# Designing a minibinder against YesR

The target is the bacterial unsaturated rhamnogalacturonyl hydrolase YesR, possibly a single domain of it.

Target sequence: MGVCSPAVERYLTGVLKNQVDALVSLQAKSGMWHTLVDDPGSYEEASATAGFAYGITKAVNMGILDASYKGAAEKALDAVLGCITEDGIVEQVSYGTPMGRESKDFYKEIPLQPMPYGQALAILFFMEWLNDGGK

Starting binder: SEELEKKKENLKKIKKALKRKIKQLKEMIKIYKKEMKELKKKMDEGGEPSEEDILKFLVVEKEFDKAEEMLEQTKKFLEKVDELMEELDEEE

Computed backbone of the complex, before any changes:
């Protein structure tokens, strides 16, 4: 956030690039990421996918990552949009799995609980995608 | 074009998610207002308010403020999405 030395900035940028490169290599064919990122046997999860894609998109918009990285974020956009029900709910469990349909009791608890992270995270991702670089 | 139609479809889905979020936030705000009103009444009518009641009120108040801020931001984003959809319709 604040100004740090150029050497520290280069180090932190390098760490970010390494993390993003690893995430891209583990992205599922669907455009999603798994709950256990390096285990393709684990289910795919919308909130984690939206979070990773948000971070990648923001880093590109800030000029930290070049525009080639938006390809992975676009795949994730398509996938997360596919998780949106007719009622506008972003299903939290992997795209196409019926487990998200069993979360009806979740809404009974909303008045006493913070807003679901997955819905909020997806909207943050959409906002960043449409900011000025969605073209 | 195929890309234009994809952009329109994406915006329609995003708009559905935003409208759902706005509805949820409005419902949460109503409930937080009611809870804060009831807690304030309890603390004013009772003898000594408990530490738990005070902490509960502070937590609900913080969540209410966050929900109102989120609602305003979400409404502004919905306006942006509507503007983008209008721009795409003009490109036909």

All structures, and all judgments of whether binding rises, falls or holds, are computed rather than measured.

## Trial 1: F77->L/V81->W

On the binder's second helix, F77 rests against target F126, M127 and L130, while V81 grazes L130. Bottom line on F77->L/V81->W: much poorer predicted binding.

The variant cannot be placed reliably on the target. Tryptophan may be too bulky here, though the two replacements are not separated. The starting design remains the running best.

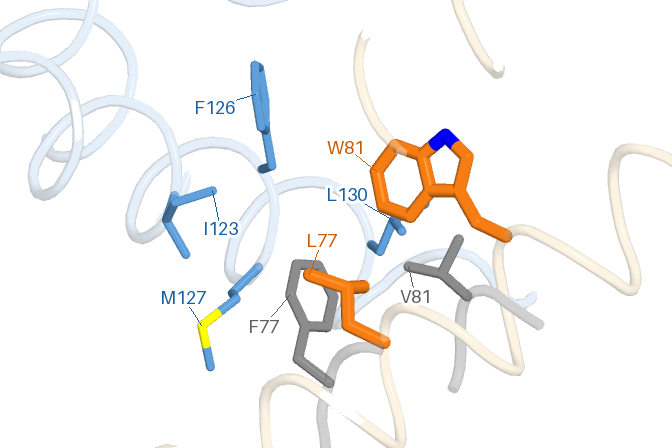
F77->L/V81->W near target F126, M127 and L130, with old side chains gray, new ones orange and target residues blue. Throughout, dashed lines are the polar contacts of just the one model drawn; the description keeps to bonds found in a majority of the models.

## Trial 2: N10->R/R20->M

On the binder's first helix, N10 touches target L81, and R20 lies against target loop residues G88 and I89. When N10->R/R20->M is introduced, predicted binding improves.

R10 forms salt bridges with target E74 and D78 and lies along E74, L77 and L81. Arginine plausibly suits this patch by offering a greasy stem and a positive tip. M20 keeps the loop contacts and adds target D87. Either could drive the gain, and both enter the running best.

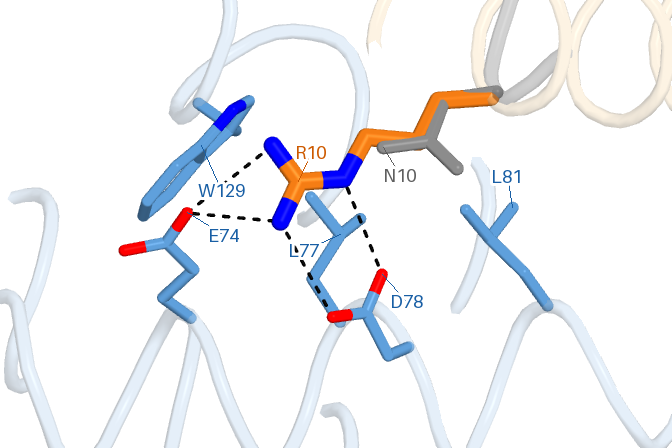
N10->R beside target E74, L77, D78 and L81.

## Trial 3: R10->K/A17->S

Binder R10 bridges target E74 and D78, and A17 makes a backbone hydrogen bond to target Q119. With these two replacements, the computed outcome is a decline.

K10 keeps D78 and L81 but loses E74 and L77, and binder K6 loses its own bridge to D78. S17 retains the hydrogen bond. Lysine's smaller tip probably spans the acids less well, although serine may share the blame. Neither is kept.

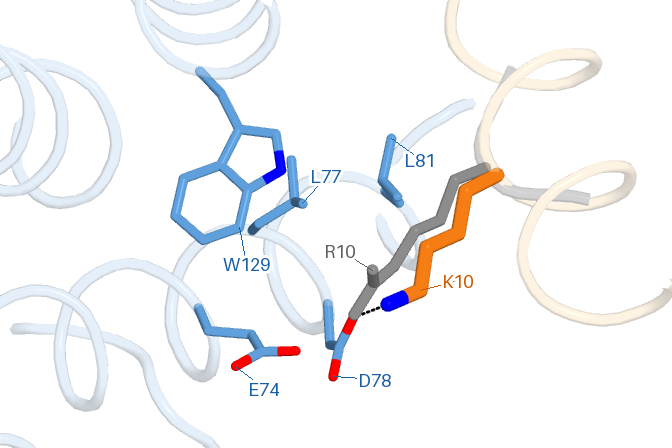
R10->K beside target E74, D78 and L81.

## Trial 4: K7->L/L18->Q

Binder K7 only brushes target K135, while L18 sits against target I123. The K7->L/L18->Q change sharply decreases predicted affinity.

No dependable bound arrangement emerges. A polar amide facing hydrophobic I123 is the likelier cause, though it is not tested alone. Both replacements are dropped.

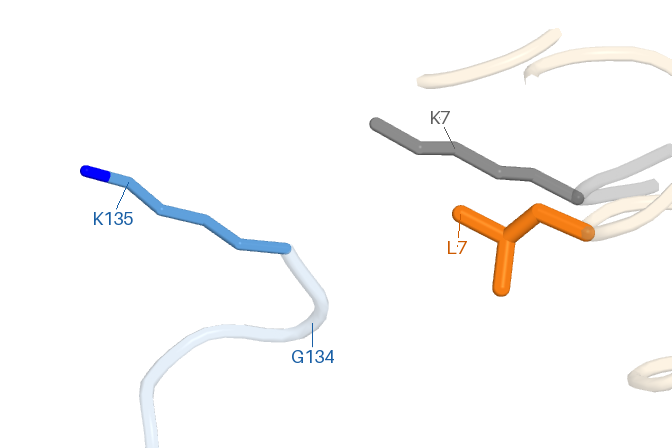
K7->L near target G134 and K135, with the variant laid onto the earlier design's pose.

## Trial 5: K13->Q/L84->I

Binder K13 leans on target L81, and binder L84 on target L130. The binding outlook for this pair is likely neutral.

Q13 keeps its contact and adds a hydrogen bond to the L81 backbone, while I84 hardly reaches L130. A gain and a loss may cancel, or both may be minor. The running best stands.

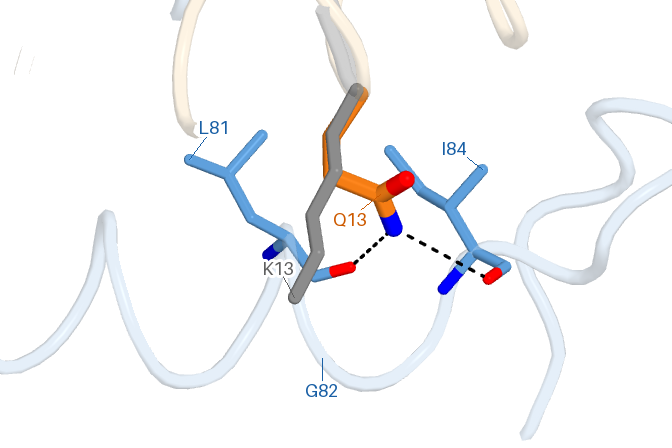
K13->Q beside target L81, G82 and I84.

## Trial 6: K21->Y/L25->V

Binder K21 touches target M115, A120 and I123, and L25 also meets M115. Bottom line on K21->Y/L25->V: improved predicted binding.

Y21 covers target Q119, A120 and I123, while V25 still reaches M115. Elsewhere, binder Q24 gains target P116, and binder Y32 hydrogen-bonds to the target Q113 backbone. A ring plausibly suits this largely nonpolar surface better than a charged chain, though valine may contribute. Both are carried forward.

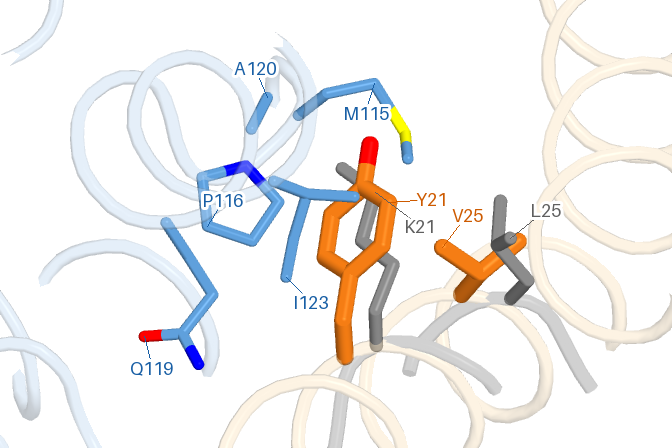
K21->Y/L25->V near target M115, Q119, A120 and I123.

## Trial 7: Y21->F/L84->R

Binder Y21 covers target Q119, A120 and I123, and L84 contacts target L130. When Y21->F/L84->R enters the running best, predicted binding holds steady.

F21 adds target M115 and P116, while binder V25 loses M115. R84 only skims L130, and binder E52 comes near the like-charged target E109. The ring seems to matter more than its hydroxyl. Neither replacement is kept.

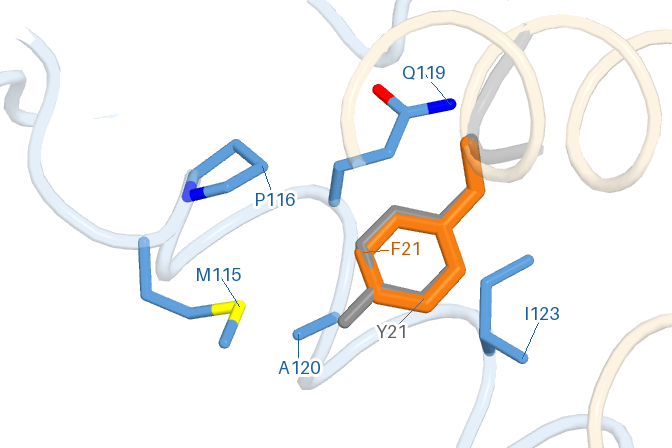
Y21->F among target M115, P116, Q119, A120 and I123.

## Trial 8: K13->L/E68->Q

Binder K13 touches target L81, whereas E68 has no lasting contact with the target. The computed outcome of these replacements is essentially no change.

L13 also meets L81, Q68 remains unengaged, and binder K16 settles against target E86 and G88. Position 13 apparently needs only some carbon chain against L81. The running best stays.

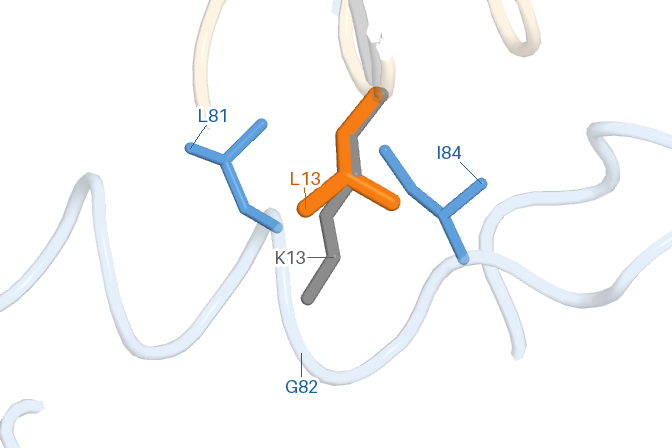
K13->L beside target L81 and I84.

## Trial 9: I14->M/K16->R

Binder I14 contacts target F126, and K16 forms a salt bridge with target E86. The I14->M/K16->R change leaves predicted affinity about the same.

M14 spreads across target L77, F126 and L130. R16 exchanges the salt bridge for hydrogen bonds to the target backbone at I84 and T85, still touching E86. Binder A17 gains target I84. Losing the charge pair may offset the wider contact, and the variant is set aside.

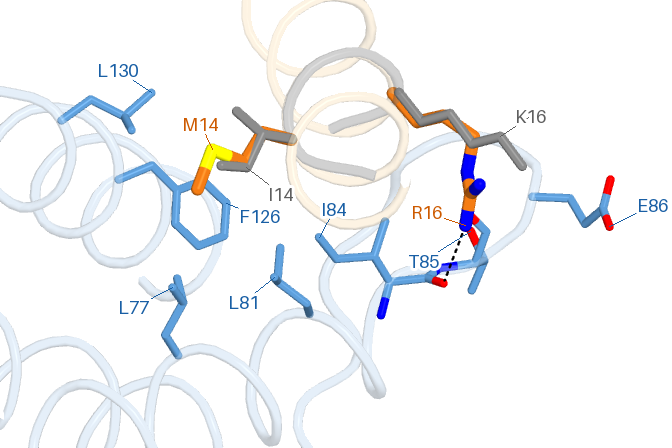
I14->M/K16->R near target L77, I84, T85, E86, F126 and L130.

## Trial 10: Y21->F/F77->L

Binder Y21 lies over target Q119, A120 and I123, and F77 over target F126, M127 and L130. The binding outlook is likely neutral.

F21 again adds M115 and P116, while L77 keeps only M127. Binder V25 and L84 lose M115 and L130, respectively. Leucine is tolerated at 77 here, which points toward V81->W as the trouble in trial 1. Nothing is carried forward.

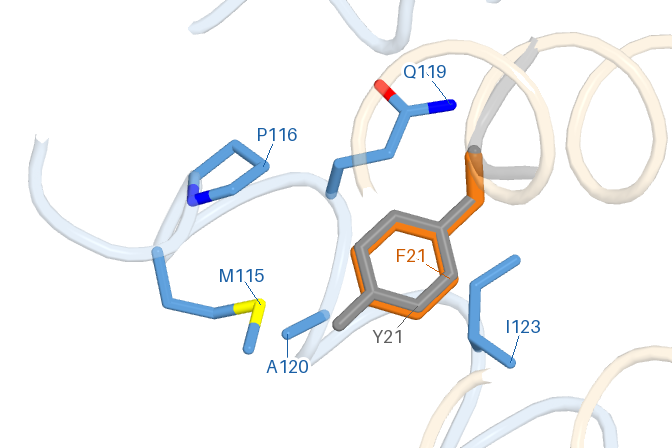
Y21->F beside target M115, P116, Q119 and I123.

## Trial 11: R10->L/A17->G

Binder R10 engages target E74, L77, D78 and L81, and the A17 backbone bonds to target Q119. Bottom line on R10->L/A17->G: far poorer predicted binding.

The model finds no convincing way to dock this variant. Leucine cannot form salt bridges, and glycine tends to loosen helices, so either could be responsible. Both are discarded.

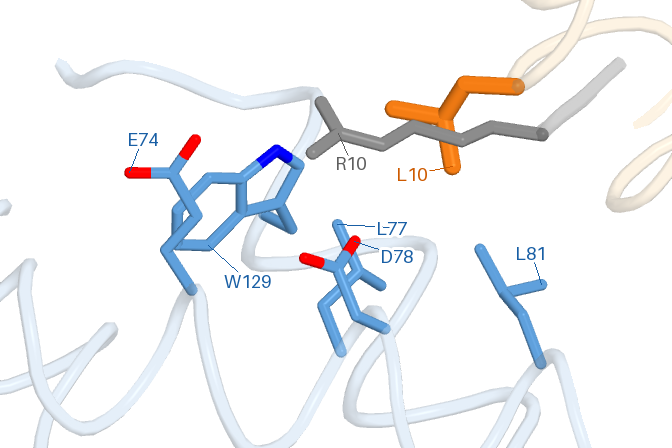
R10->L near target E74, L77, D78 and L81.

## Trial 12: Q24->R/V60->M

Binder Q24 rests on target P116, and V60 on target L112. When Q24->R/V60->M is introduced, predicted binding declines.

R24 touches target M115 instead of P116, and M60 makes only glancing contact with L112. The longer side chains may fit this nonpolar loop less snugly. The running best is unchanged.

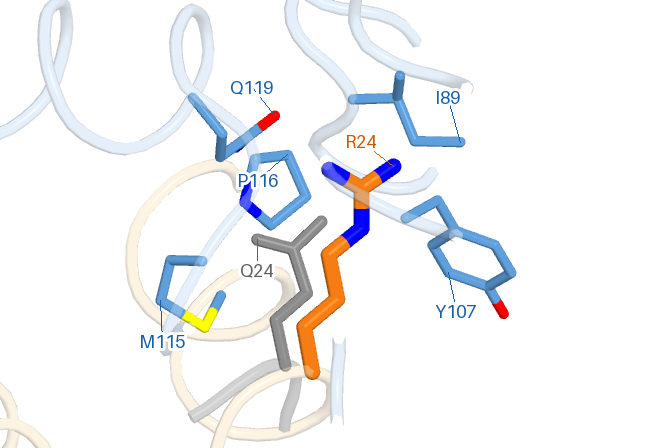
Q24->R near target M115, P116 and Q119.

## Trial 13: K13->L/I31->R

Binder K13 meets target L81, and I31 meets target P111. After both replacements, computed binding shows no appreciable change.

L13 preserves its contact, while R31 finds no stable partner on the target. The P111 contact therefore seems dispensable. Neither replacement is adopted.

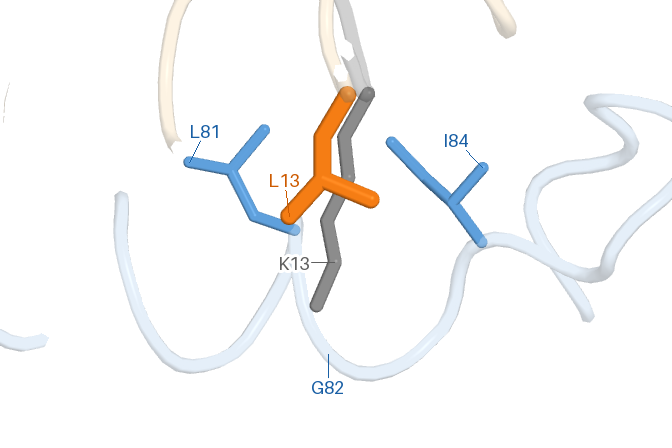
K13->L next to target L81, G82 and I84.

## Trial 14: L18->I/F77->N

Binder L18 contacts target I123, and F77 spans target F126, M127 and L130. The L18->I/F77->N change increases predicted affinity.

I18 stays on I123, and N77 touches only M127. Meanwhile, binder I14 gains L130, and binder K80 and V81 reach M127. Removing the ring may let the helices settle closer, but leucine at 77 brought no gain in trial 10, so size alone is an incomplete explanation, and I18 may contribute. Both join the running best.

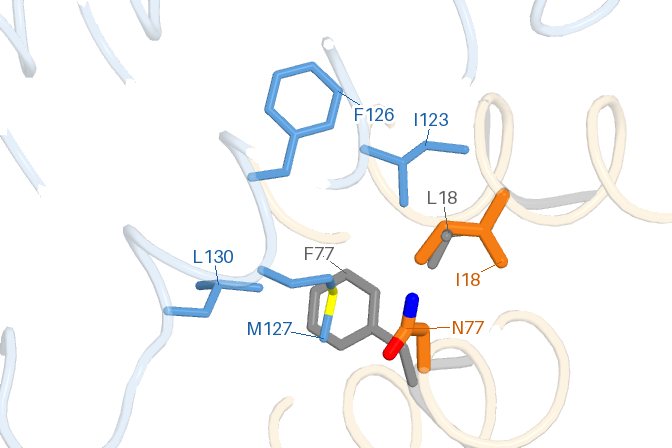
L18->I/F77->N near target I123, F126, M127 and L130.

## Trial 15: M20->K/K80->L

Binder M20 lies along target D87, G88 and I89, and K80 touches target M127. The outlook for binding is likely neutral.

K20 loses D87 but keeps the other two, and L80 still meets M127. Both sites seem to accept charged or nonpolar chains, hinting that R10 mattered more in trial 2. The running best stands.

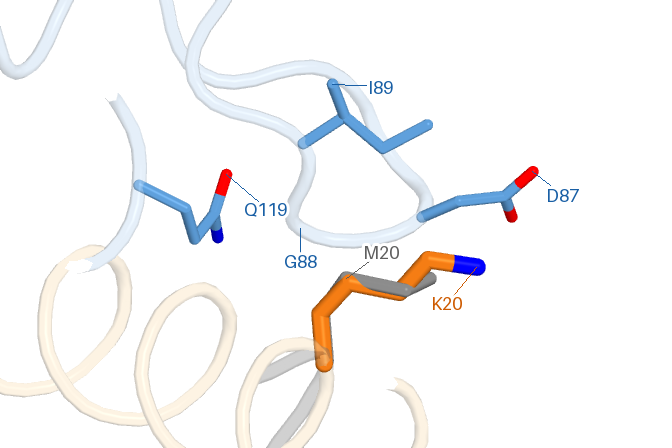
M20->K beside target D87, G88 and I89.

## Trial 16: K6->H/K7->Q

Binder K6 is in light contact with target E74 and D78, as K7 is with target K135. Bottom line on K6->H/K7->Q: predicted binding is essentially unaffected.

H6 grazes D78, Q7 has no persistent partner, and binder E63 picks up target L112. Both lysines appear peripheral, and the replacements are not kept.

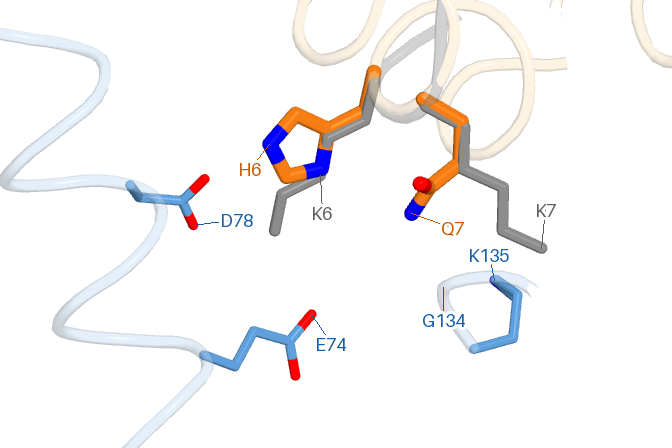
K6->H/K7->Q near target E74, D78 and K135.

## The best design

The overall best comes from trial 14 and carries N10->R/L18->I/R20->M/K21->Y/L25->V/F77->N. It is predicted to bind far better than the starting design, with a confidently modelled interface.

Final binder: SEELEKKKERLKKIKKAIKMYIKQVKEMIKIYKKEMKELKKKMDEGGEPSEEDILKFLVVEKEFDKAEEMLEQTKKNLEKVDELMEELDEEE

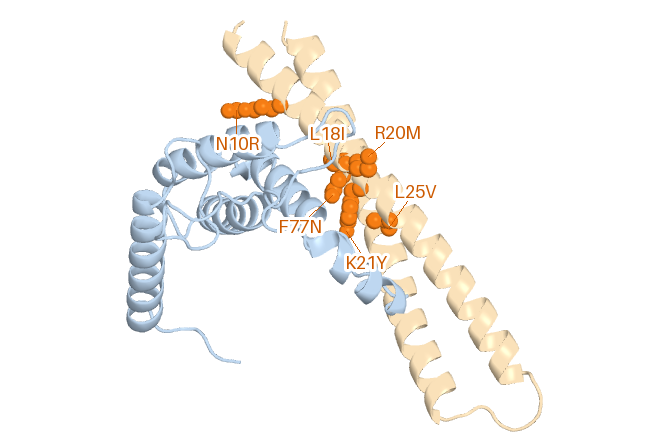
The final complex, with the target pale blue, the binder pale orange and side chains that differ from the start as orange spheres.

## What this target wants

The predictions favor an interface carried mainly by the binder's first helix. They favor arginine at binder position 10, against target E74, D78 and the neighboring leucines, and an aromatic ring at 21, over target Q119, A120 and I123. The best design places hydrophobic chains at 11, 14 and 18 against target I123, F126 and L130, and at 28 against target M115. It keeps alanine at 17, with its backbone bonded to target Q119, and glutamine at 24 against target P116.

On the second helix, binder positions 77, 80 and 81 gather around target M127, and 77 needs no ring. Binder positions 6, 13, 20, 31, 80 and 84 appear tolerant.

Because replacements came in pairs, the cautions are inferences. The predictions argue against giving up R10 or A17, a polar residue at 18, tryptophan at 81, and longer chains at 24 and 60 together.